# A nanobody against a bacterial copper-binding protein, one substitution at a time

Our target is a copper-binding protein from Alphaproteobacteria. The site we are looking at is a patch of β-strands and adjoining loops, where hydrophobic side chains sit alongside both acidic and basic ones.

Here is the target sequence: MTEPKRKSRMMRKFMMAAAISAFSTVALAQTAPVDGQITKIDQAQGKITLKHGPIKNLDMDGMTMVFAVAEPAMLKAVKVGDKVKFEADRVNGRLTVTMIAKAN

And here is our starting binder, a nanobody: QLQLVESGGGLVQAGGSMRLSCAASRNVGLDILGWHRQAPGKQRELVAKISDLGTKYADSVKGRFTISRDNTKNTVYLQMNSLKVEDTAVYYCAAISLSEPDEYWGQGTQVTVSS

Folding the sequences together gives this model.
Amino acid sequence: MTEPKRKSRMMRKFMMAAAISAFSTVALAQTAPVDGQITKIDQAQGKITLKHGPIKNLDMDGMTMVFAVAEPAMLKAVKVGDKVKFEADRVNGRLTVTMIAKAN
Amino acid sequence: QLQLVESGGGLVQAGGSMRLSCAASRNVGLDILGWHRQAPGKQRELVAKISDLGTKYADSVKGRFTISRDNTKNTVYLQMNSLKVEDTAVYYCAAISLSEPDEYWGQGTQVTVSS
Repeated sequence: MTEPKRKSRMMRKFMMAAAISAFSTVALAQTAPVDGQITKIDQAQGKITLKHGPIKNLDMDGMTMVFAVAEPAMLKAVKVGDKVKFEADRVNGRLTVTMIAKAN
Repeated sequence: QLQLVESGGGLVQAGGSMRLSCAASRNVGLDILGWHRQAPGKQRELVAKISDLGTKYADSVKGRFTISRDNTKNTVYLQMNSLKVEDTAVYYCAAISLSEPDEYWGQGTQVTVSS
């Protein structure tokens, strides 16, 4: 006589509900591209300075400030003075550019 | 590189008032300073912020809460009036330096509004 099937079934149902909730919260991380202009690049430290418009998902007004970049390769495709569209979010306690592309 | 310490939280009856303080370990006159809160089971949300360009408030607290700062004391305040049970949360002080990508956070102070 084994009781593990009943416990396993209950634990699996409980775990499935939790997993569904976790995925739903990820969908709330909507970001929209923001206009910006690059004023400085620091490739050695993986930082970029942007004069940017409002960033709604960070509750941030337009300003000039320093961001980390999610991947160093992002800095290779741009230069100081470029107008860009970018997205930013909080990554490990740092304000981080997660997407960047040149605009005209 | 910046430490923030909140104080002034506690238990208060609905309709009451409370003032939170956040002491900074350095001059923060050029930083963007703010108060955030996290209610049980909810995501952390901005409550108020202050910078050289002015102040901004969440819609849910406009007219009831006032953010201010004293740069000579390196301190930011949140005056909370007409408190509601829905204001119950842990309140966090936060700062953003324009020259570094790091966000700085305090440890939080509990505000509990009872009916």

All the structures and binding effects that follow are computed, not measured. Residues are numbered sequentially along each chain, with no antibody numbering scheme.

Let's get our bearings. In the starting model, the binder's third complementarity-determining region, CDR3, lies along the target's Met65 to Ala68 and Leu95. Its acidic residues pair with the target's Lys47, Arg90 and Arg94. Ile32 in CDR1 rests on the target's Met63, while framework Leu46 and CDR2 Lys49 meet an acidic target loop containing Asp59 and Asp61.

We compare each variant with the best design so far, which we call the parent.

## 1. Lys49→Ile

We begin in CDR2 with Lys49→Ile, which is predicted to be strongly deleterious. The parent's lysine forms a salt bridge with the target's Asp61 and a hydrogen bond to the backbone of Asp59. With isoleucine, the binder cannot be placed reliably. A branched hydrocarbon offers neither interaction and is probably a poor neighbor for an acidic loop. We keep the starting design.

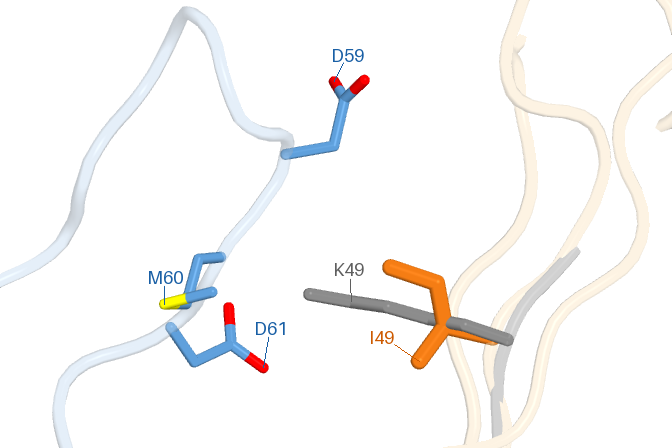
Lys49→Ile laid onto the parent's pose near target Asp59, Met60 and Asp61, with the old side chain in gray, the new one in orange and target residues in blue. The close-ups each come from a single predicted structure, whose polar contacts are dashed; the text counts only contacts that most of the models share.

## 2. Pro101→Gln

Over in CDR3, the Pro101→Gln variant is predicted to bind far worse. The proline nestles against the target's Lys47, Val66, Phe67 and Ala68, and its backbone hydrogen-bonds to that of Leu95. The variant has no dependable pose, but we can infer that a flexible, polar chain is a poor replacement for that compact ring.

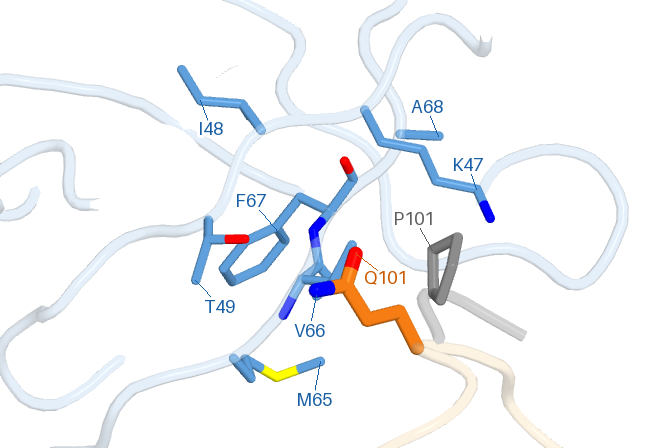
Pro101→Gln overlaid on the parent's pose, near target Lys47 and Met65 to Ala68.

## 3. Lys49→Gln

With Lys49→Gln, predicted binding is improved. Glutamine gives up both of the lysine's polar contacts and only grazes the target's Asp59. But notice that another CDR2 residue, Lys56, now makes a hydrogen bond to the Asp59 backbone. Perhaps a neutral, polar residue at position 49 lets this second lysine settle against the loop. This variant becomes the parent.

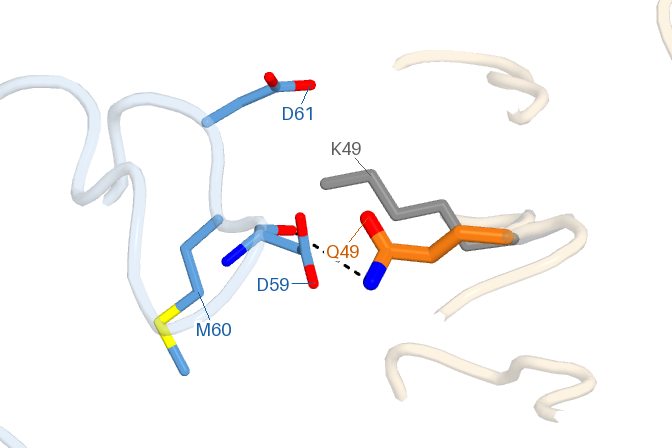
Lys49→Gln beside target Asp59, Met60 and Asp61.

## 4. Leu98→Tyr

Leu98→Tyr, in CDR3, is expected to give a weaker binder. Leucine lies against the target's Met65 and shares a backbone hydrogen bond with Val66, whereas tyrosine merely brushes Val66.

The effects spread. The binder loses the hydrogen bonds from Lys56 to target Asp59 and from Glu103 to target Gly93, although Glu100 gains a salt bridge to target Arg94 and Pro101 gains packing against target Leu95. The bulky ring seems to shift how the binder sits, and we keep leucine.

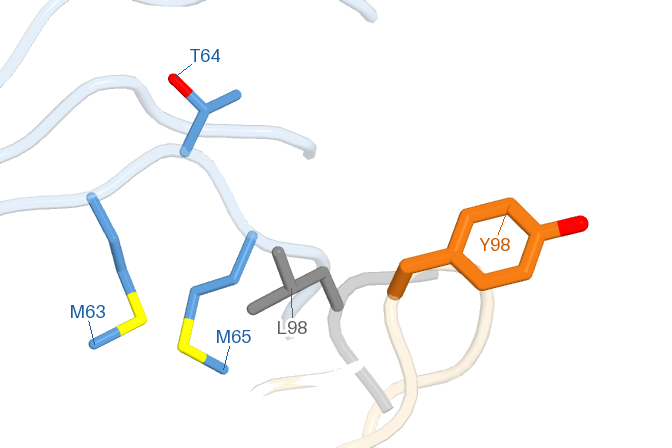
Leu98→Tyr beside target Met63, Thr64 and Met65.

## 5. Pro101→Ile

Pro101→Ile is predicted to be very harmful. In this parent, the proline has its earlier contacts and also touches the target's Arg94. Isoleucine yields no trustworthy complex. Since it too is nonpolar, hydrophobicity alone appears insufficient here.

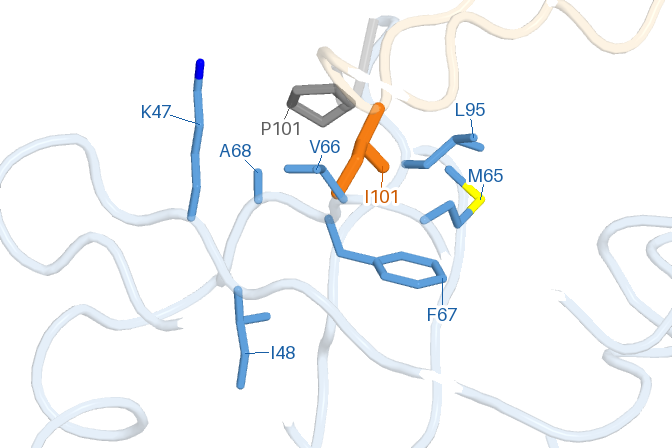
Pro101→Ile superimposed on the parent's pose, near target Lys47, Val66, Phe67 and Leu95.

## 6. Pro101→Tyr

With Pro101→Tyr, predicted binding is sharply reduced. The proline sits among the target's Lys47, Val66 to Ala68 and Arg94, and with tyrosine no reliable arrangement emerges. An aromatic ring may need more room than this spot offers, and the loop also loses proline's restraint on the backbone.

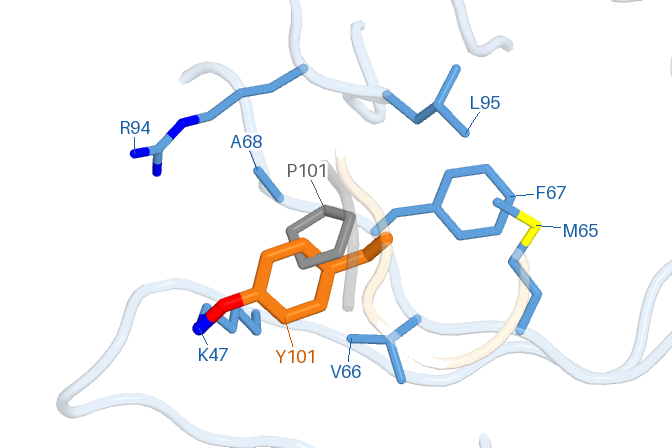
Pro101→Tyr among target Lys47, Met65 to Ala68, Arg94 and Leu95.

## 7. Glu100→Leu

Next door in CDR3, Glu100→Leu is expected to make a much weaker binder. This glutamate paired with the target's Lys47 in the starting design, but in the current parent it only skims Val66. Even so, the leucine variant cannot be positioned with confidence. Charge near the target's basic residues may matter, but the parent's contacts don't explain so large an effect.

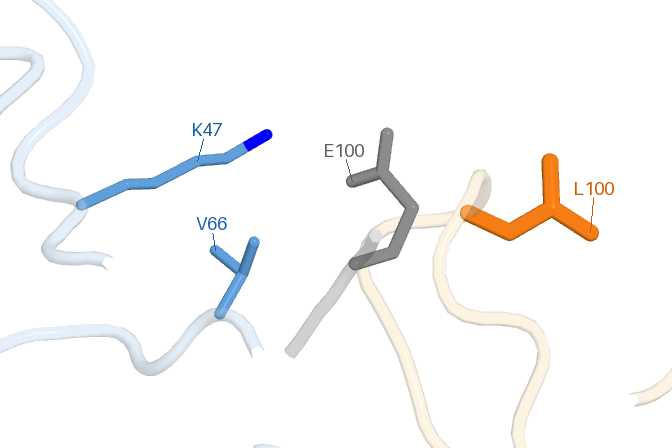
Glu100→Leu laid onto the parent's pose, beside target Lys47 and Val66.

## 8. Pro101→Glu

The Pro101→Glu variant is predicted to bind much worse. You might think an acid would suit a position that touches the target's Lys47 and Arg94, yet no convincing pose results. The proline also covers the target's Val66, Phe67 and Ala68, and burying a charge against those nonpolar residues is probably costly.

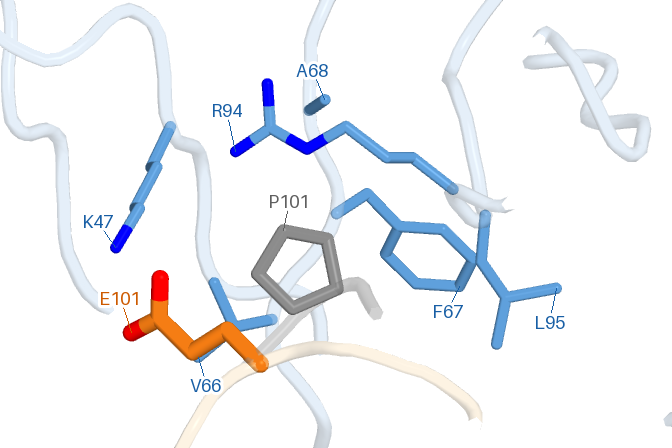
Pro101→Glu overlaid on the parent's pose, near target Lys47, Val66 to Ala68 and Arg94.

## 9. Glu103→Asn

Further along CDR3, Glu103→Asn is predicted to be highly deleterious. The glutamate lies against the target's Arg90 and forms a salt bridge with it, while its backbone hydrogen-bonds to that of Gly93. Asparagine leaves the binding mode uncertain. It is both shorter and uncharged, so this variant alone cannot tell us which loss matters.

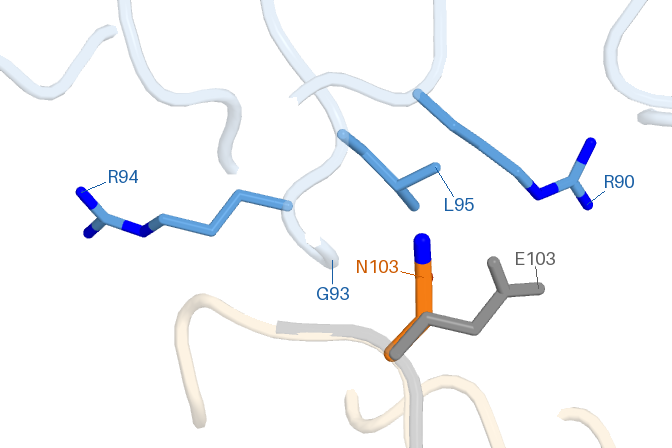
Glu103→Asn placed on the parent's pose, beside target Arg90, Gly93, Arg94 and Leu95.

## 10. Gln49→His

Back in CDR2, Gln49→His reduces predicted binding. Both side chains make only a glancing contact with the target's Asp59, but with histidine the binder's Lys56 loses its hydrogen bond to that residue's backbone. This suggests that position 49 can act indirectly, through the residues around it.

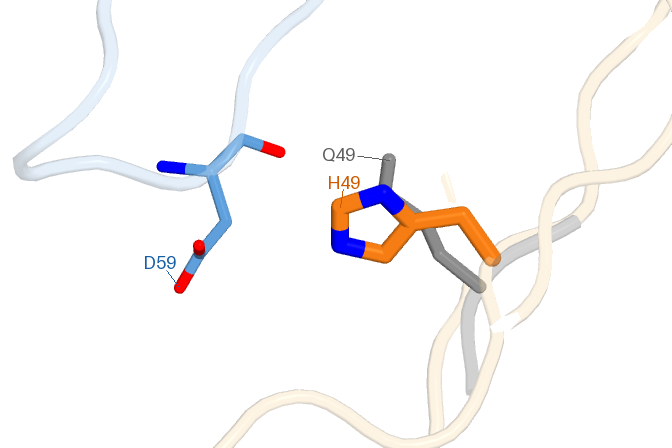
Gln49→His beside target Asp59.

## 11. Ser99→Met

Ser99→Met, in CDR3, is predicted to be neutral. Serine hardly reaches the target's Val66, and the longer methionine does no more. The extra hydrophobic surface apparently finds nothing to cover, and the parent keeps its serine.

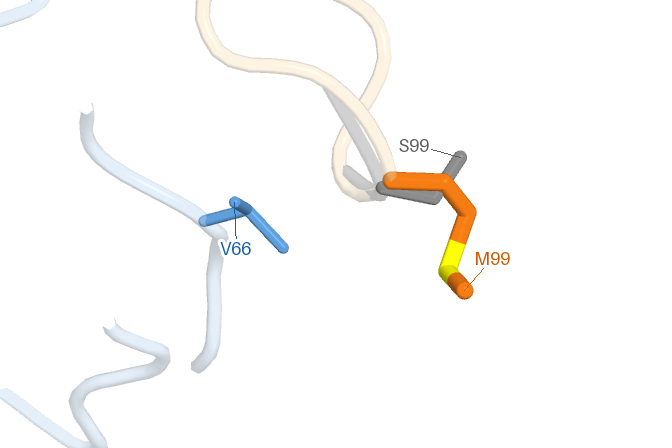
Ser99→Met beside target Val66.

## 12. Lys56→Tyr

Predicted binding falls steeply with Lys56→Tyr in CDR2. The lysine hydrogen-bonds to the backbone of the target's Asp59 and forms a salt bridge with Asp61, just as Lys49 did at the start. With tyrosine we get no credible complex. The likely reason is that this acidic loop needs a positive partner, and now neither position supplies one.

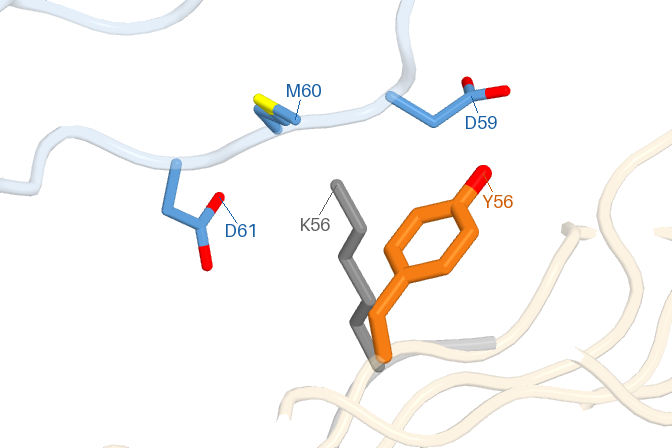
Lys56→Tyr superimposed on the parent's pose, near target Asp59, Met60 and Asp61.

## 13. Ser97→Asn

Ser97→Asn, in CDR3, is predicted to be beneficial. Serine has only a marginal contact with the target's Met65, and asparagine has no consistent target contact at all, so the contacts don't account for the gain. An effect on the loop's own shape is one possibility. We carry Asn97 forward alongside Gln49.

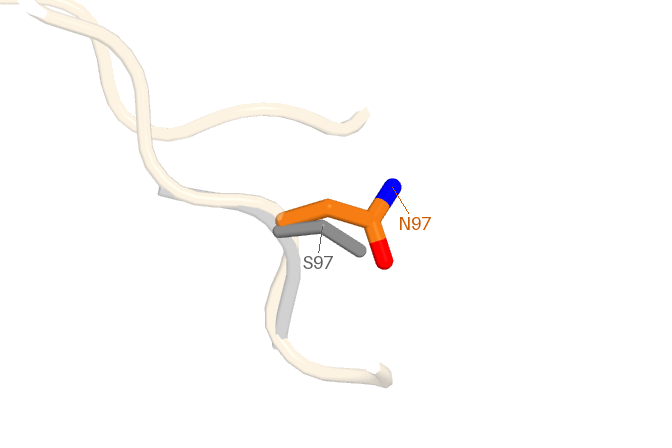
Ser97→Asn, with no target residue near enough to be drawn.

## 14. Pro101→Tyr

On this new parent, Pro101→Tyr is again predicted to be very harmful. The proline still rests against the target's Lys47 and Val66 to Ala68, with its backbone bond to Leu95, and tyrosine again gives no reliable pose. Asn97 does not appear to make this position any more tolerant.

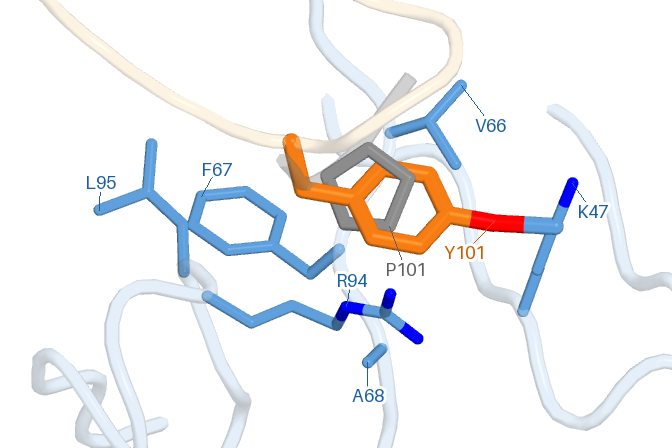
Pro101→Tyr among target Lys47, Val66 to Ala68, Arg94 and Leu95.

## 15. Gln49→Asn

The Gln49→Asn variant is predicted to bind worse. We keep the amide but shorten the side chain by one methylene, and its light touch on the target's Asp59 disappears. Reach may matter, though such a faint contact is a thin explanation. Glutamine stays.

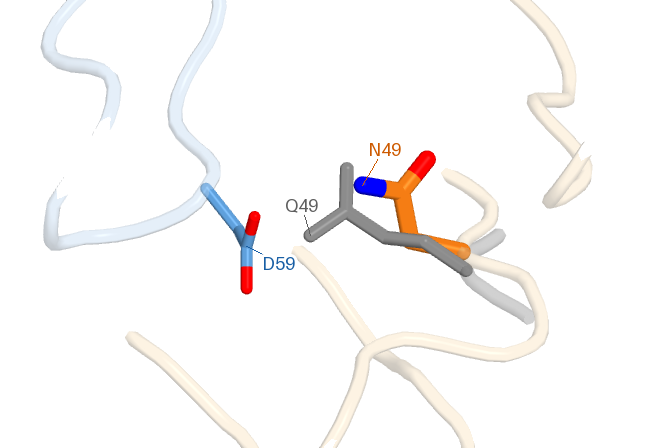
Gln49→Asn beside target Asp59.

## 16. Glu103→Asp

With Glu103→Asp, we expect a far weaker binder. Aspartate keeps the charge, yet the complex can no longer be modelled with confidence. Glutamate's extra methylene probably lets it lie along the target's Arg90 and form the salt bridge while its backbone stays bonded to Gly93.

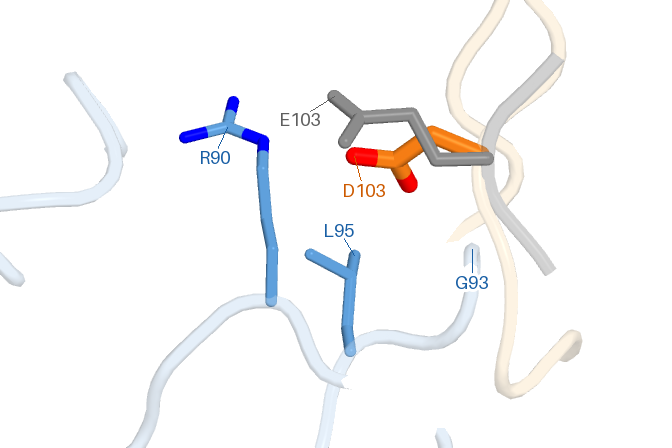
Glu103→Asp laid onto the parent's pose, near target Arg90, Gly93 and Leu95.

## 17. Pro101→Val

Pro101→Val is predicted to be severely deleterious. Valine is nonpolar and close to proline in size, but the parent's fit against target Lys47 and Val66 to Ala68 gives way to an uncertain pose. Taken with the other replacements here, this points to the ring itself, both its shape and its hold on the backbone.

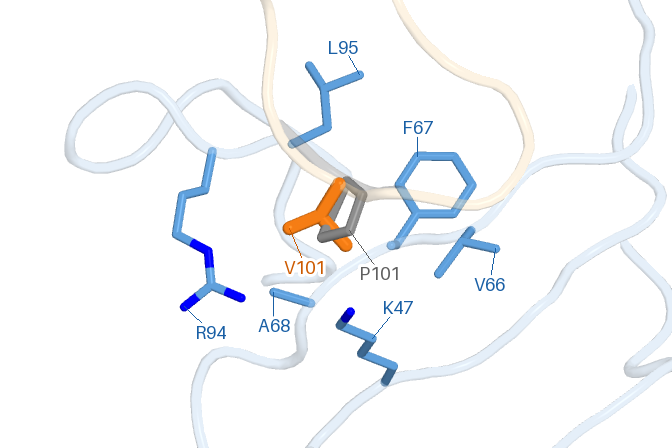
Pro101→Val among target Lys47, Val66 to Ala68, Arg94 and Leu95.

## 18. Glu103→Gln

Glu103→Gln greatly reduces predicted binding. Glutamine matches glutamate's length but cannot form the salt bridge with the target's Arg90, and the variant has no well-defined placement. Put this beside aspartate and asparagine, and the position appears to need charge and reach together.

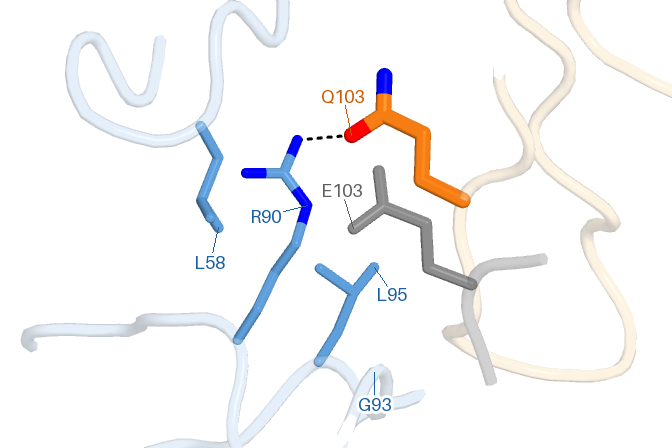
Glu103→Gln near target Leu58, Arg90, Gly93 and Leu95.

## 19. Leu98→Pro

Leu98→Pro, in CDR3, is predicted to be helpful. The backbone hydrogen bond to the target's Val66 survives, while the side chain moves its packing from Met65 to Met63. The binder's Ile96 picks up target Met65, and Pro101 regains contact with target Arg94. A second proline may stiffen the loop in a shape that suits these strands. We keep it.

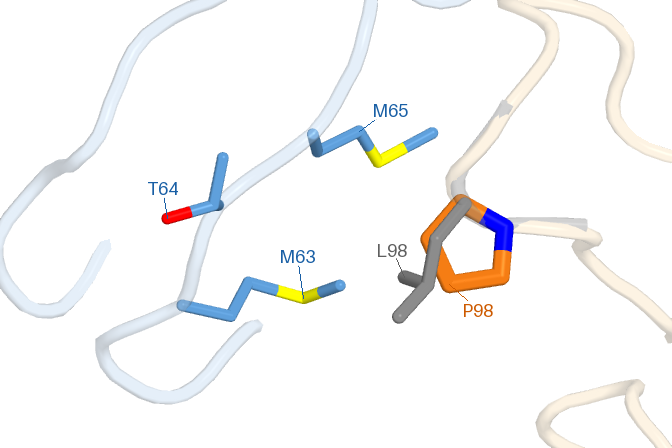
Leu98→Pro beside target Met63, Thr64 and Met65.

## What this target wants from a binder

The best design combines Lys49→Gln, Ser97→Asn and Leu98→Pro. It is predicted to bind far better than the starting nanobody, and its interface is modelled with confidence.

Here is its sequence: QLQLVESGGGLVQAGGSMRLSCAASRNVGLDILGWHRQAPGKQRELVAQISDLGTKYADSVKGRFTISRDNTKNTVYLQMNSLKVEDTAVYYCAAINPSEPDEYWGQGTQVTVSS

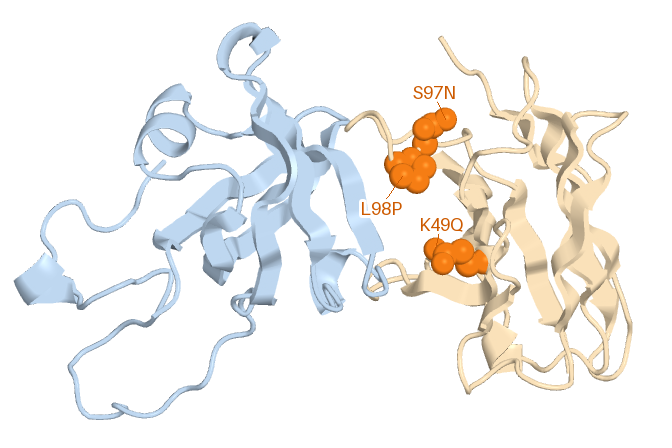
The final complex, with the target in pale blue, the binder in pale orange and the side chains that differ from the start as orange spheres.

So what do we take away? The predictions favor a CDR3 that lies closely along the target's strands, with backbone hydrogen bonds to Val66, Leu95 and Gly93. They favor proline at binder positions 98 and 101, and glutamate at 103 to reach the target's Arg90. At the target's acidic loop, they favor the binder's Lys56 paired with Asp61, with glutamine at binder position 49. The binder's Asn97 and Glu100 are preferred for less obvious reasons, while position 99 accepts serine or methionine.

The binder's Ile32, Leu46 and Ile96 add packing, and its Asp102 pairs with the target's Arg94, though no variant tests these four.

Finally, the predictions argue against replacing the binder's Pro101, shortening or neutralizing Glu103, or trading the charges at 56 and 100 for bulky uncharged groups. They also disfavor tyrosine at 98 and, at 49, histidine, asparagine and especially isoleucine.